Client: The target is a thioredoxin-related protein from Deinococcus: MTEPAVQTRFVLLTQDNCPNCERLKLMLAKPLRGQFDDQIVTVHREQAASEFEALAAEYSVQSTPALIDRERGEVLRNTGGLGEVKNFLTA

My starting binder is a nanobody, numbered sequentially along its chain: QVQLVESGGGLVQAGGSLRLSCAASGFTVSDYDMAWFRRAPGKEREFVAYIDRYDGDTEYTDSVKGRFTISRDHAKNTVSLQMNSLRPEDTAVYYCAKLSIKSSKAYWYWGQGTRVTVSA

Consultant: All structures and outcomes here come from computation, not experiment.

Client: I only have budget for mutants that improve binding. Does p.Asp55Asn qualify? The binder's Asp55, in CDR2, has no steady contact with the target.

Consultant: It qualifies; predicted binding goes up, and this becomes the best design so far. Asn55 makes no steady contact either, but binder Tyr54 gains a hydrogen bond to target Asn78, while binder Asp57 stops resting against target Leu82. Removing a charge from this acidic loop may help it settle.

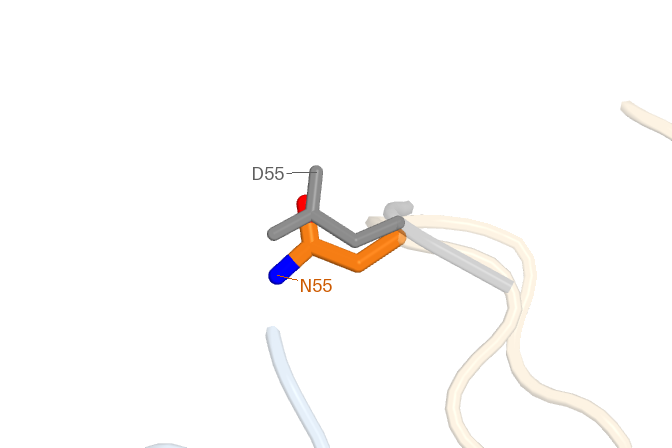
The site of p.Asp55Asn, with the old side chain gray and the new one orange; target residues, blue in close-ups, are too distant to appear here. Throughout, dashed lines are the polar contacts of just the one model drawn; the discussion ignores those that don't recur across predictions.

Client: Binder Tyr50 in CDR2 lies against target Pro31 and Leu82. Does the p.Tyr50Phe mutant hold on as well as the best design so far?

Consultant: Yes, about as well in the predictions, so Tyr50 stays. Phe50 keeps both contacts and adds target Met27, while binder Arg53 loses its packing against target Arg23. The ring probably matters more than the hydroxyl on this hydrophobic patch.

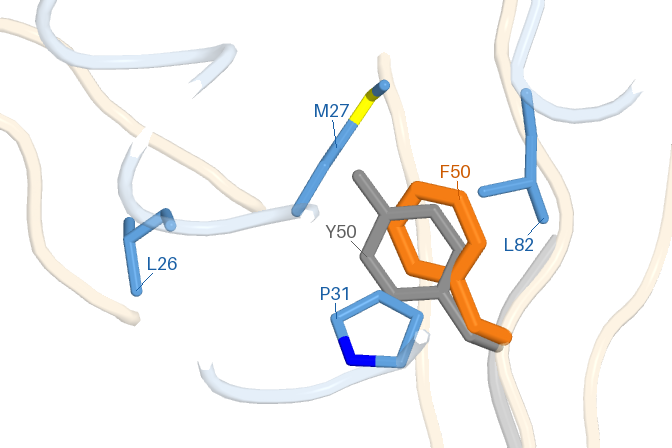
The p.Tyr50Phe change with target Leu26, Met27, Pro31 and Leu82.

Client: Characterise the outcome of p.Lys105Glu. This CDR3 lysine only grazes target Glu22.

Consultant: Essentially unchanged predicted binding, so the change is left out. Glu105 also just brushes that glutamate. The position seems too peripheral for its charge to matter.

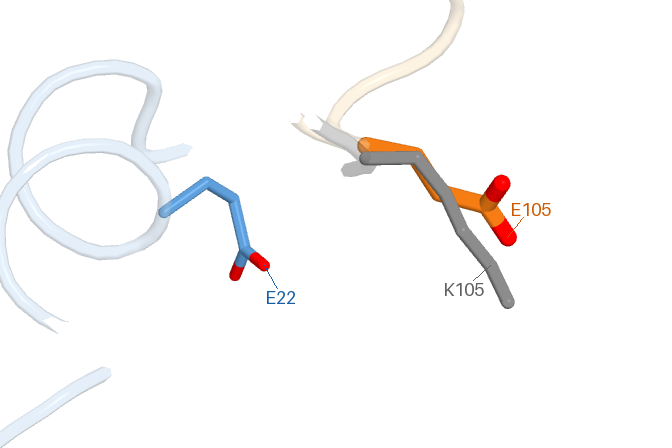
The p.Lys105Glu change beside target Glu22.

Client: Binder Tyr54 hydrogen-bonds to target Asn78 and covers target Gly80 and Gly81. Does p.Tyr54Ile make the binder stick better?

Consultant: No, modelled binding stays roughly where it is, and Tyr54 remains. Ile54 covers both glycines without the hydrogen bond. Glycines leave the loop backbone accessible, and covering it may count for more than that bond.

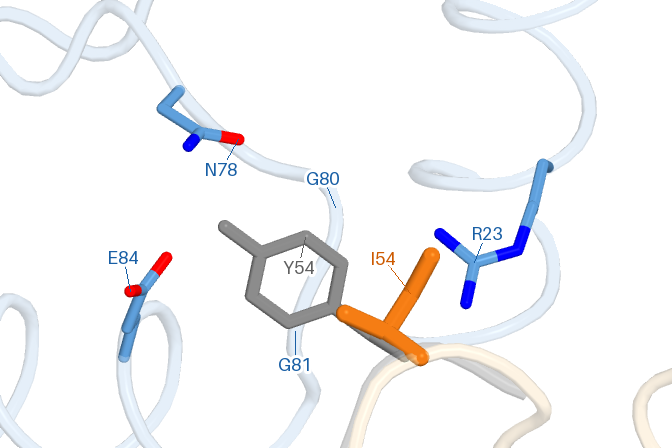
The p.Tyr54Ile change with target Arg23, Asn78, Gly80, Gly81 and Glu84.

Client: Would ordering p.Thr58Gln give me a better binder? Thr58 in CDR2 has only a glancing contact with target Leu82.

Consultant: No, an equivalent binder is predicted, so keep Thr58. Gln58 hardly reaches the leucine either, suggesting that the extra length finds nothing useful.

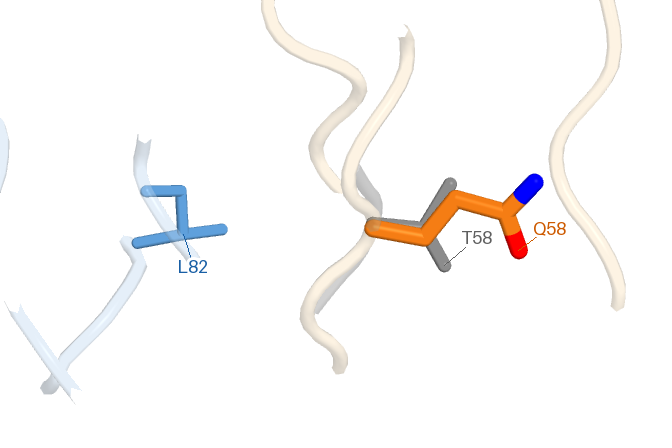
The p.Thr58Gln change near target Leu82.

Client: Does p.Arg53Trp with p.Asp57Val qualify for my budget? In CDR2, Arg53 lies against target Arg23 despite their like charges, and Asp57 hydrogen-bonds to the backbone of target Gly83.

Consultant: It doesn't; predicted binding falls sharply. No reliable bound arrangement emerges, so there are no new contacts to describe. Valine's side chain cannot make that hydrogen bond, which is one possible cause, but this pair doesn't separate the two changes.

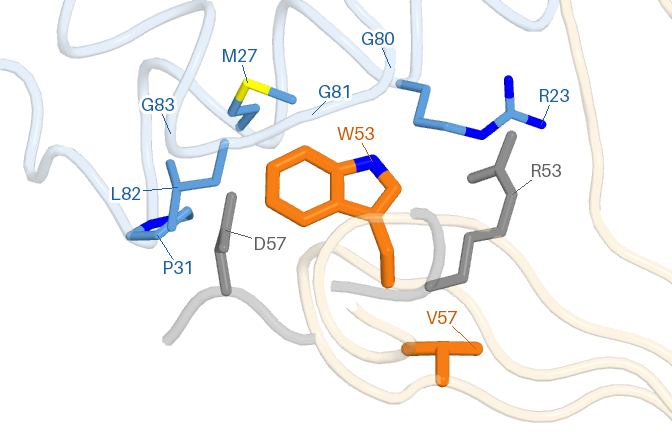
The p.Arg53Trp and p.Asp57Val changes, with target residues including Arg23, Leu82 and Gly83.

Client: The binder's framework Glu59 touches target Pro31 and forms salt bridges with target Arg33 and Lys86. Does the p.Glu59Asp mutant hold on as well?

Consultant: No, it is predicted to hold on less well. Asp59 retains only the bridge to Lys86. The charge is the same, so the shorter side chain probably lacks the reach to serve all these partners.

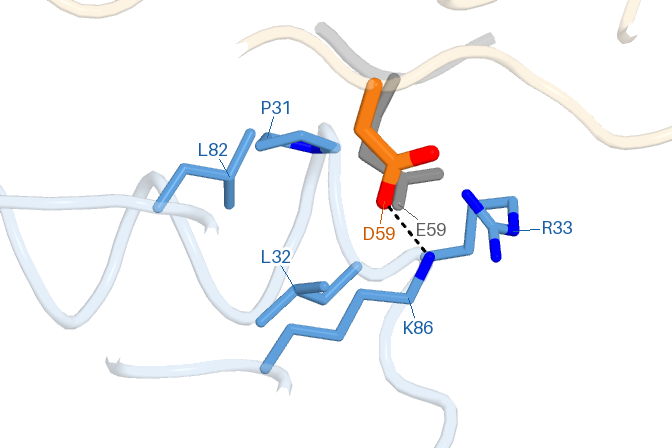
The p.Glu59Asp change with target Pro31, Leu32, Arg33, Leu82 and Lys86.

Client: Characterise p.Asp57Lys, which replaces the binder aspartate bonded to the backbone of target Gly83.

Consultant: Severely impaired binding in the predictions, with no trustworthy placement of the binder. That glycine sits near the start of a helix, where exposed backbone NH groups generally welcome a negative hydrogen-bond acceptor. Neither lysine nor the earlier valine offers one, which could explain both results.

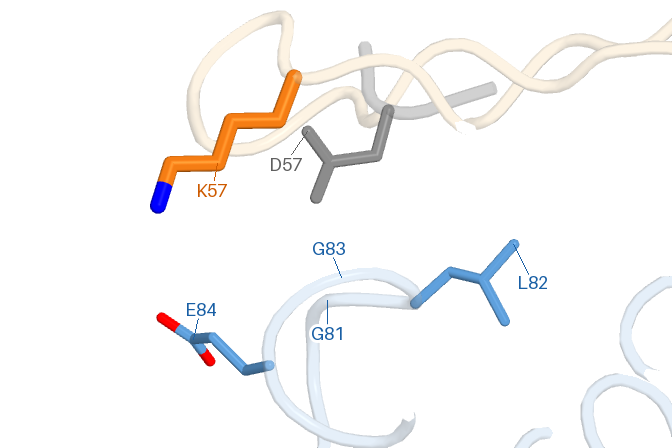
The p.Asp57Lys change with target Gly81, Leu82, Gly83 and Glu84.

Client: What is your view of p.Tyr54Arg, replacing the binder tyrosine that meets target Asn78, Gly80 and Gly81? Does it stick better?

Consultant: No, it makes computed binding far worse. Arg54 keeps the Asn78 bond and Gly80 contact and adds a salt bridge to target Glu84, while binder Arg53 gains a hydrogen bond to target Asn20. Only the Gly81 contact disappears, so the contacts don't readily explain the drop. Since isoleucine is tolerated, the site may prefer an uncharged, hydrophobic cover.

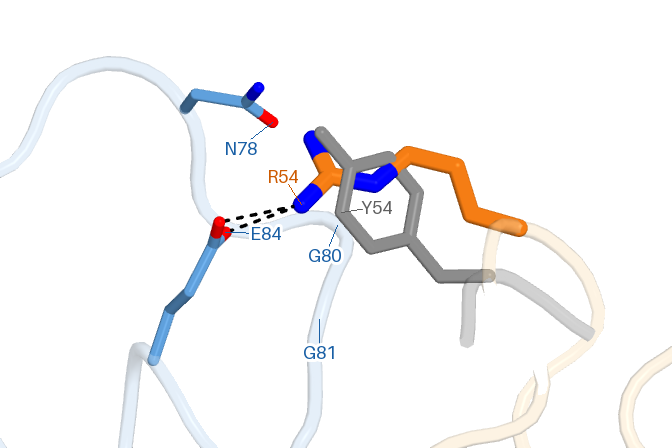
The p.Tyr54Arg change with target Asn78, Gly80, Gly81 and Glu84.

Client: Ser103 in CDR3 has no lasting target contact. Would ordering p.Ser103Pro give me a better binder than I have now?

Consultant: No, the expected result is an equivalent binder, so it isn't carried forward. Pro103 rests against target Asn17 and forms a backbone-to-backbone hydrogen bond with target Cys18. Extra contacts at this edge apparently bring little net benefit.

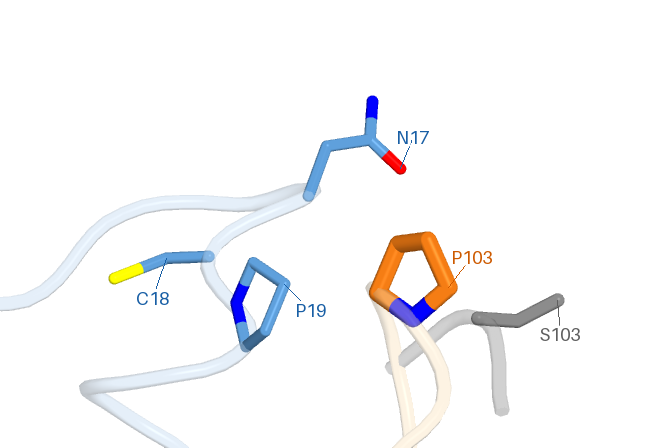
The p.Ser103Pro change with target Asn17, Cys18 and Pro19.

Client: Ile101 in CDR3 sits against target Pro19. Does p.Ile101Leu earn a place in my budget?

Consultant: It doesn't; predicted binding is flat. Leu101 touches target Pro19 and Arg23, but binder Tyr54 loses its bond to target Asn78, and binder Ala106 leaves target Leu26. The gains and losses may cancel, and Ile101 stays.

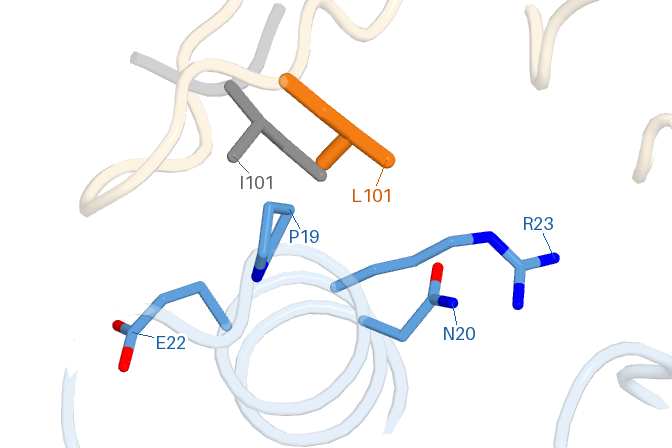
The p.Ile101Leu change with target Pro19, Asn20, Glu22 and Arg23.

Client: Asp33 in CDR1 forms a salt bridge with target Arg23. Does the p.Asp33Thr mutant still hold on as well?

Consultant: No, its predicted hold is far weaker, and no convincing complex emerges. Neutral threonine cannot replace the charge pair, which suggests that this salt bridge anchors the binder to the target helix.

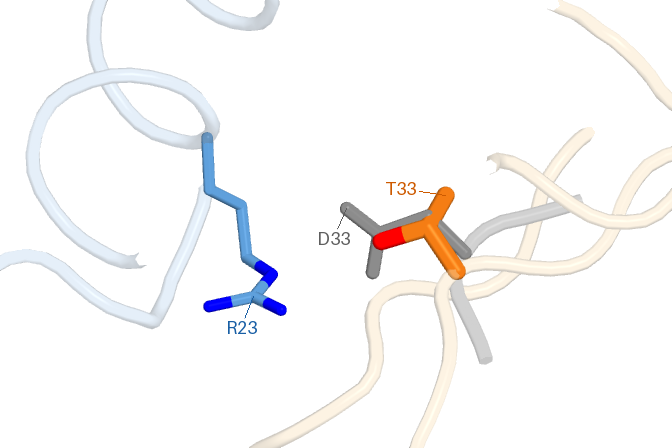
The p.Asp33Thr change beside target Arg23.

Client: Characterise p.Arg53Asp together with p.Ala106Met. Binder Arg53 lies against target Arg23, and Ala106 in CDR3 touches target Glu22 and Leu26.

Consultant: Impaired binding is predicted. Asp53 forms a salt bridge with target Arg23, and Met106 touches target Glu22 and Arg23 but no longer Leu26. Binder Tyr50 also loses target Leu82. Lost hydrophobic packing may outweigh the new charge pair, though neither change can be blamed alone.

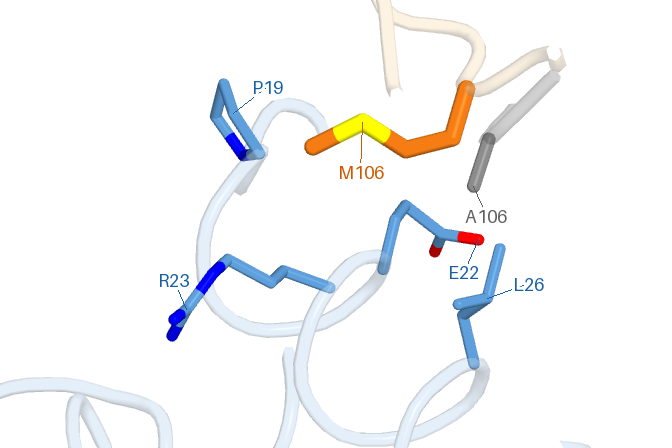
The p.Ala106Met change with target Pro19, Glu22, Arg23 and Leu26.

Client: Does p.Ser103Asn with p.Trp108Leu make the binder stick better? In CDR3, Ser103 has no steady partner, and Trp108 leans on target Leu26.

Consultant: Yes, it improves predicted binding, and both changes join Asn55 in the best design so far. Asn103 still has no steady partner, and Leu108 keeps the Leu26 contact. Binder Phe37 now reaches target Lys30, binder Phe47 target Arg33, and binder Tyr50 target Met27. A smaller residue at 108 might let the framework approach more closely, but the credit belongs to the pair.

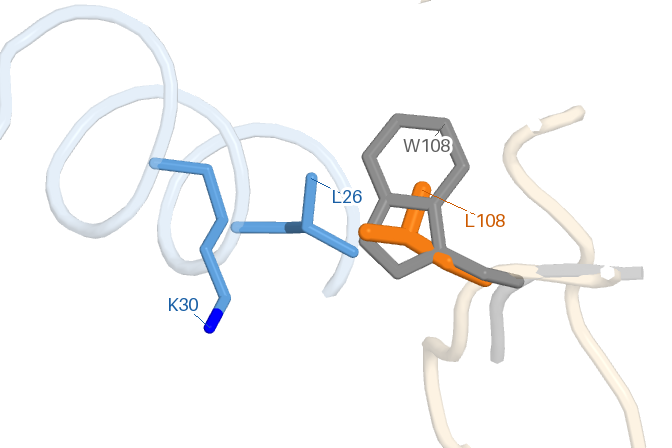
The p.Trp108Leu change with target Leu26 and Lys30.

Client: In that design, binder Arg53 still has its positive charge near target Arg23. Would ordering p.Arg53Tyr give me a better binder?

Consultant: Yes, a better binder by prediction, and the new best design so far. Tyr53 lies against the target arginine, probably replacing repulsion with a favorable aromatic contact. Tryptophan and aspartate also remove the positive charge, but each comes with another change in its mutant, so their own effects are unknown.

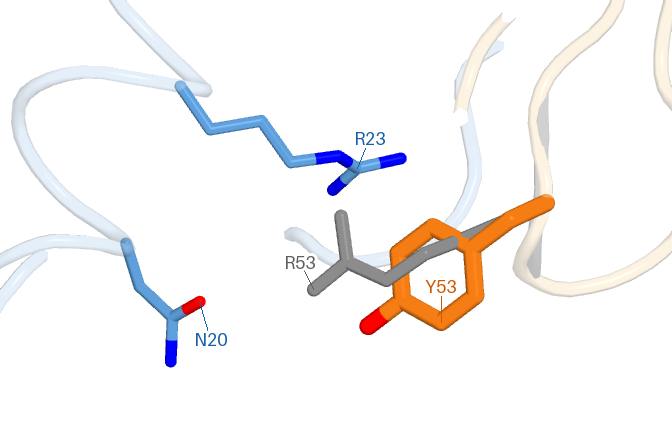
The p.Arg53Tyr change with target Asn20 and Arg23.

Client: Does p.Ile101Gly qualify for my budget? Binder Ile101 still rests on target Pro19.

Consultant: It doesn't; computed binding goes down steeply. Gly101 loses the proline and only skims target Arg23, and binder Leu108 comes away from target Leu26. With leucine tolerated at 101, the likely need is hydrophobic bulk, and glycine may also loosen CDR3.

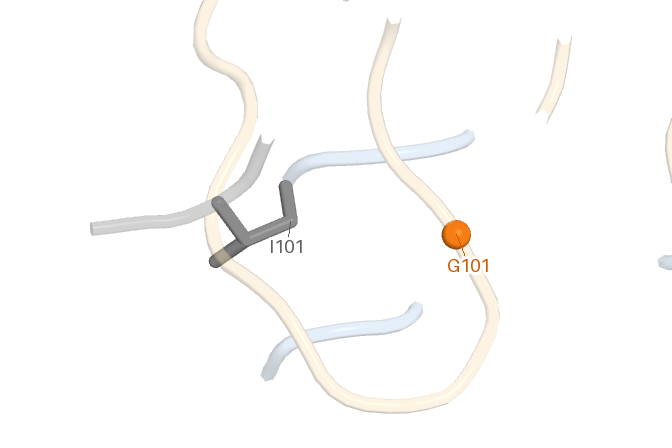
The p.Ile101Gly change, with the old binder laid onto the new pose and no target residue near enough to draw.

Client: Binder Asn55 now lightly brushes target Gly81. Does the p.Asn55Asp mutant, which restores the starting residue, hold on as well?

Consultant: No, it is predicted to hold on far less well, and its position on the target is uncertain. This agrees in direction with the first mutant. A negative charge may be unwelcome near binder Asp52 and Asp57 and target Glu84, though direct contacts don't explain the size of the effect.

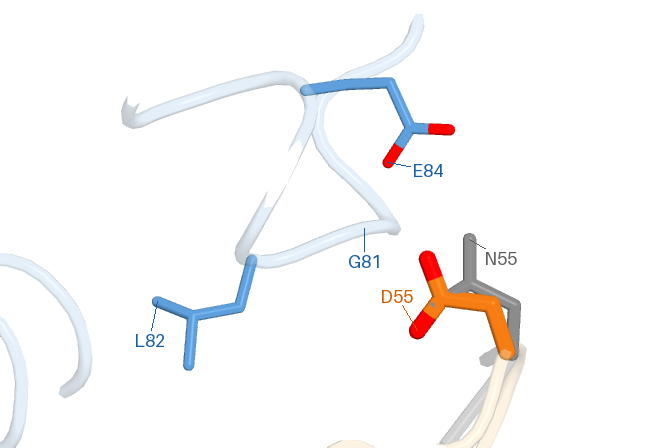
The p.Asn55Asp mutant laid onto the earlier design's pose, with target Gly81, Leu82 and Glu84.

Client: Characterise p.Tyr50Trp with p.Glu59Tyr. Binder Tyr50 touches target Leu26, Met27, Pro31 and Leu82. Binder Glu59 touches target Pro31 and Lys86, forming a salt bridge with the lysine.

Consultant: Impaired predicted binding, so neither is kept. Trp50 retains those partners except Leu26. Tyr59 meets target Leu32, Leu82, Gly83 and Lys86, with a hydrogen bond replacing the salt bridge. Binder Phe47, Asp52 and Tyr54 lose their packing against target Arg33, Leu82 and Gly81, respectively. The larger rings may displace their neighbors, and the lost charge pair may add to the cost.

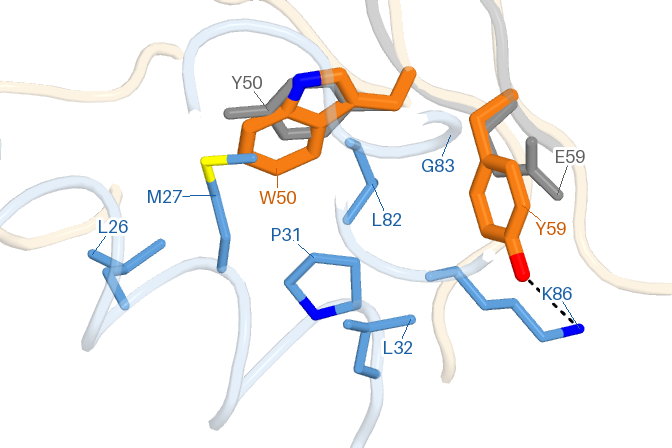
The p.Tyr50Trp and p.Glu59Tyr changes, with the old binder laid onto the new pose and target residues including Leu26, Pro31, Leu82 and Lys86.

Client: Which design comes out best overall?

Consultant: The one carrying p.Arg53Tyr, p.Asp55Asn, p.Ser103Asn and p.Trp108Leu. It is predicted to bind far better than the start, with a confidently modelled interface: QVQLVESGGGLVQAGGSLRLSCAASGFTVSDYDMAWFRRAPGKEREFVAYIDYYNGDTEYTDSVKGRFTISRDHAKNTVSLQMNSLRPEDTAVYYCAKLSIKNSKAYLYWGQGTRVTVSA

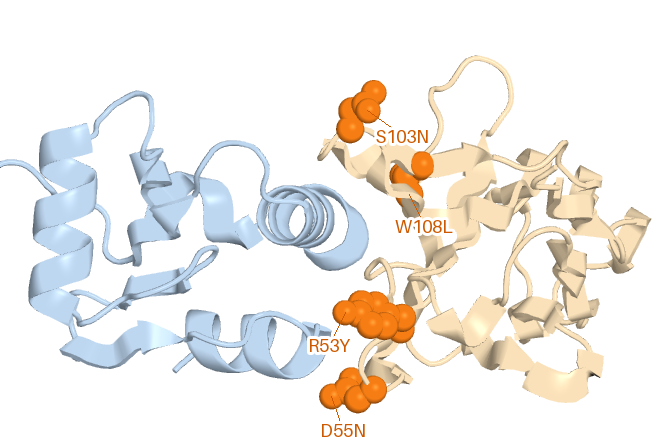
The final complex, with the target pale blue, the binder pale orange and side chains that differ from the start as orange spheres.

Client: What does this target want from a binder?

Consultant: The predictions favor precisely placed acidic side chains on the binder: Asp33 for target Arg23, Asp57 for the backbone of target Gly83, and the longer Glu59 for target Lys86. Binder Asp52 also bonds to the backbone of target Leu82, though no mutant tests it.

They also favor hydrophobic cover. That means a tyrosine or phenylalanine at binder position 50 over target Met27, Pro31 and Leu82, tyrosine or isoleucine at 54 over target Gly80 and Gly81, and isoleucine or leucine at 101 on target Pro19. Binder Leu99, Ala106 and Leu108 surround target Leu26, with framework Phe37 and Phe47 against target Lys30. In CDR2, neutral Tyr53 and Asn55 are preferred to the charged originals.

The predictions argue against removing the acids at binder positions 33 and 57, shortening 59, stripping the side chain from 101, or placing arginine at 54, aspartate at 55, or larger rings at 50 and 59 together. Avoid choosing a change just because it adds a salt bridge, since here a new one can accompany weaker predicted binding.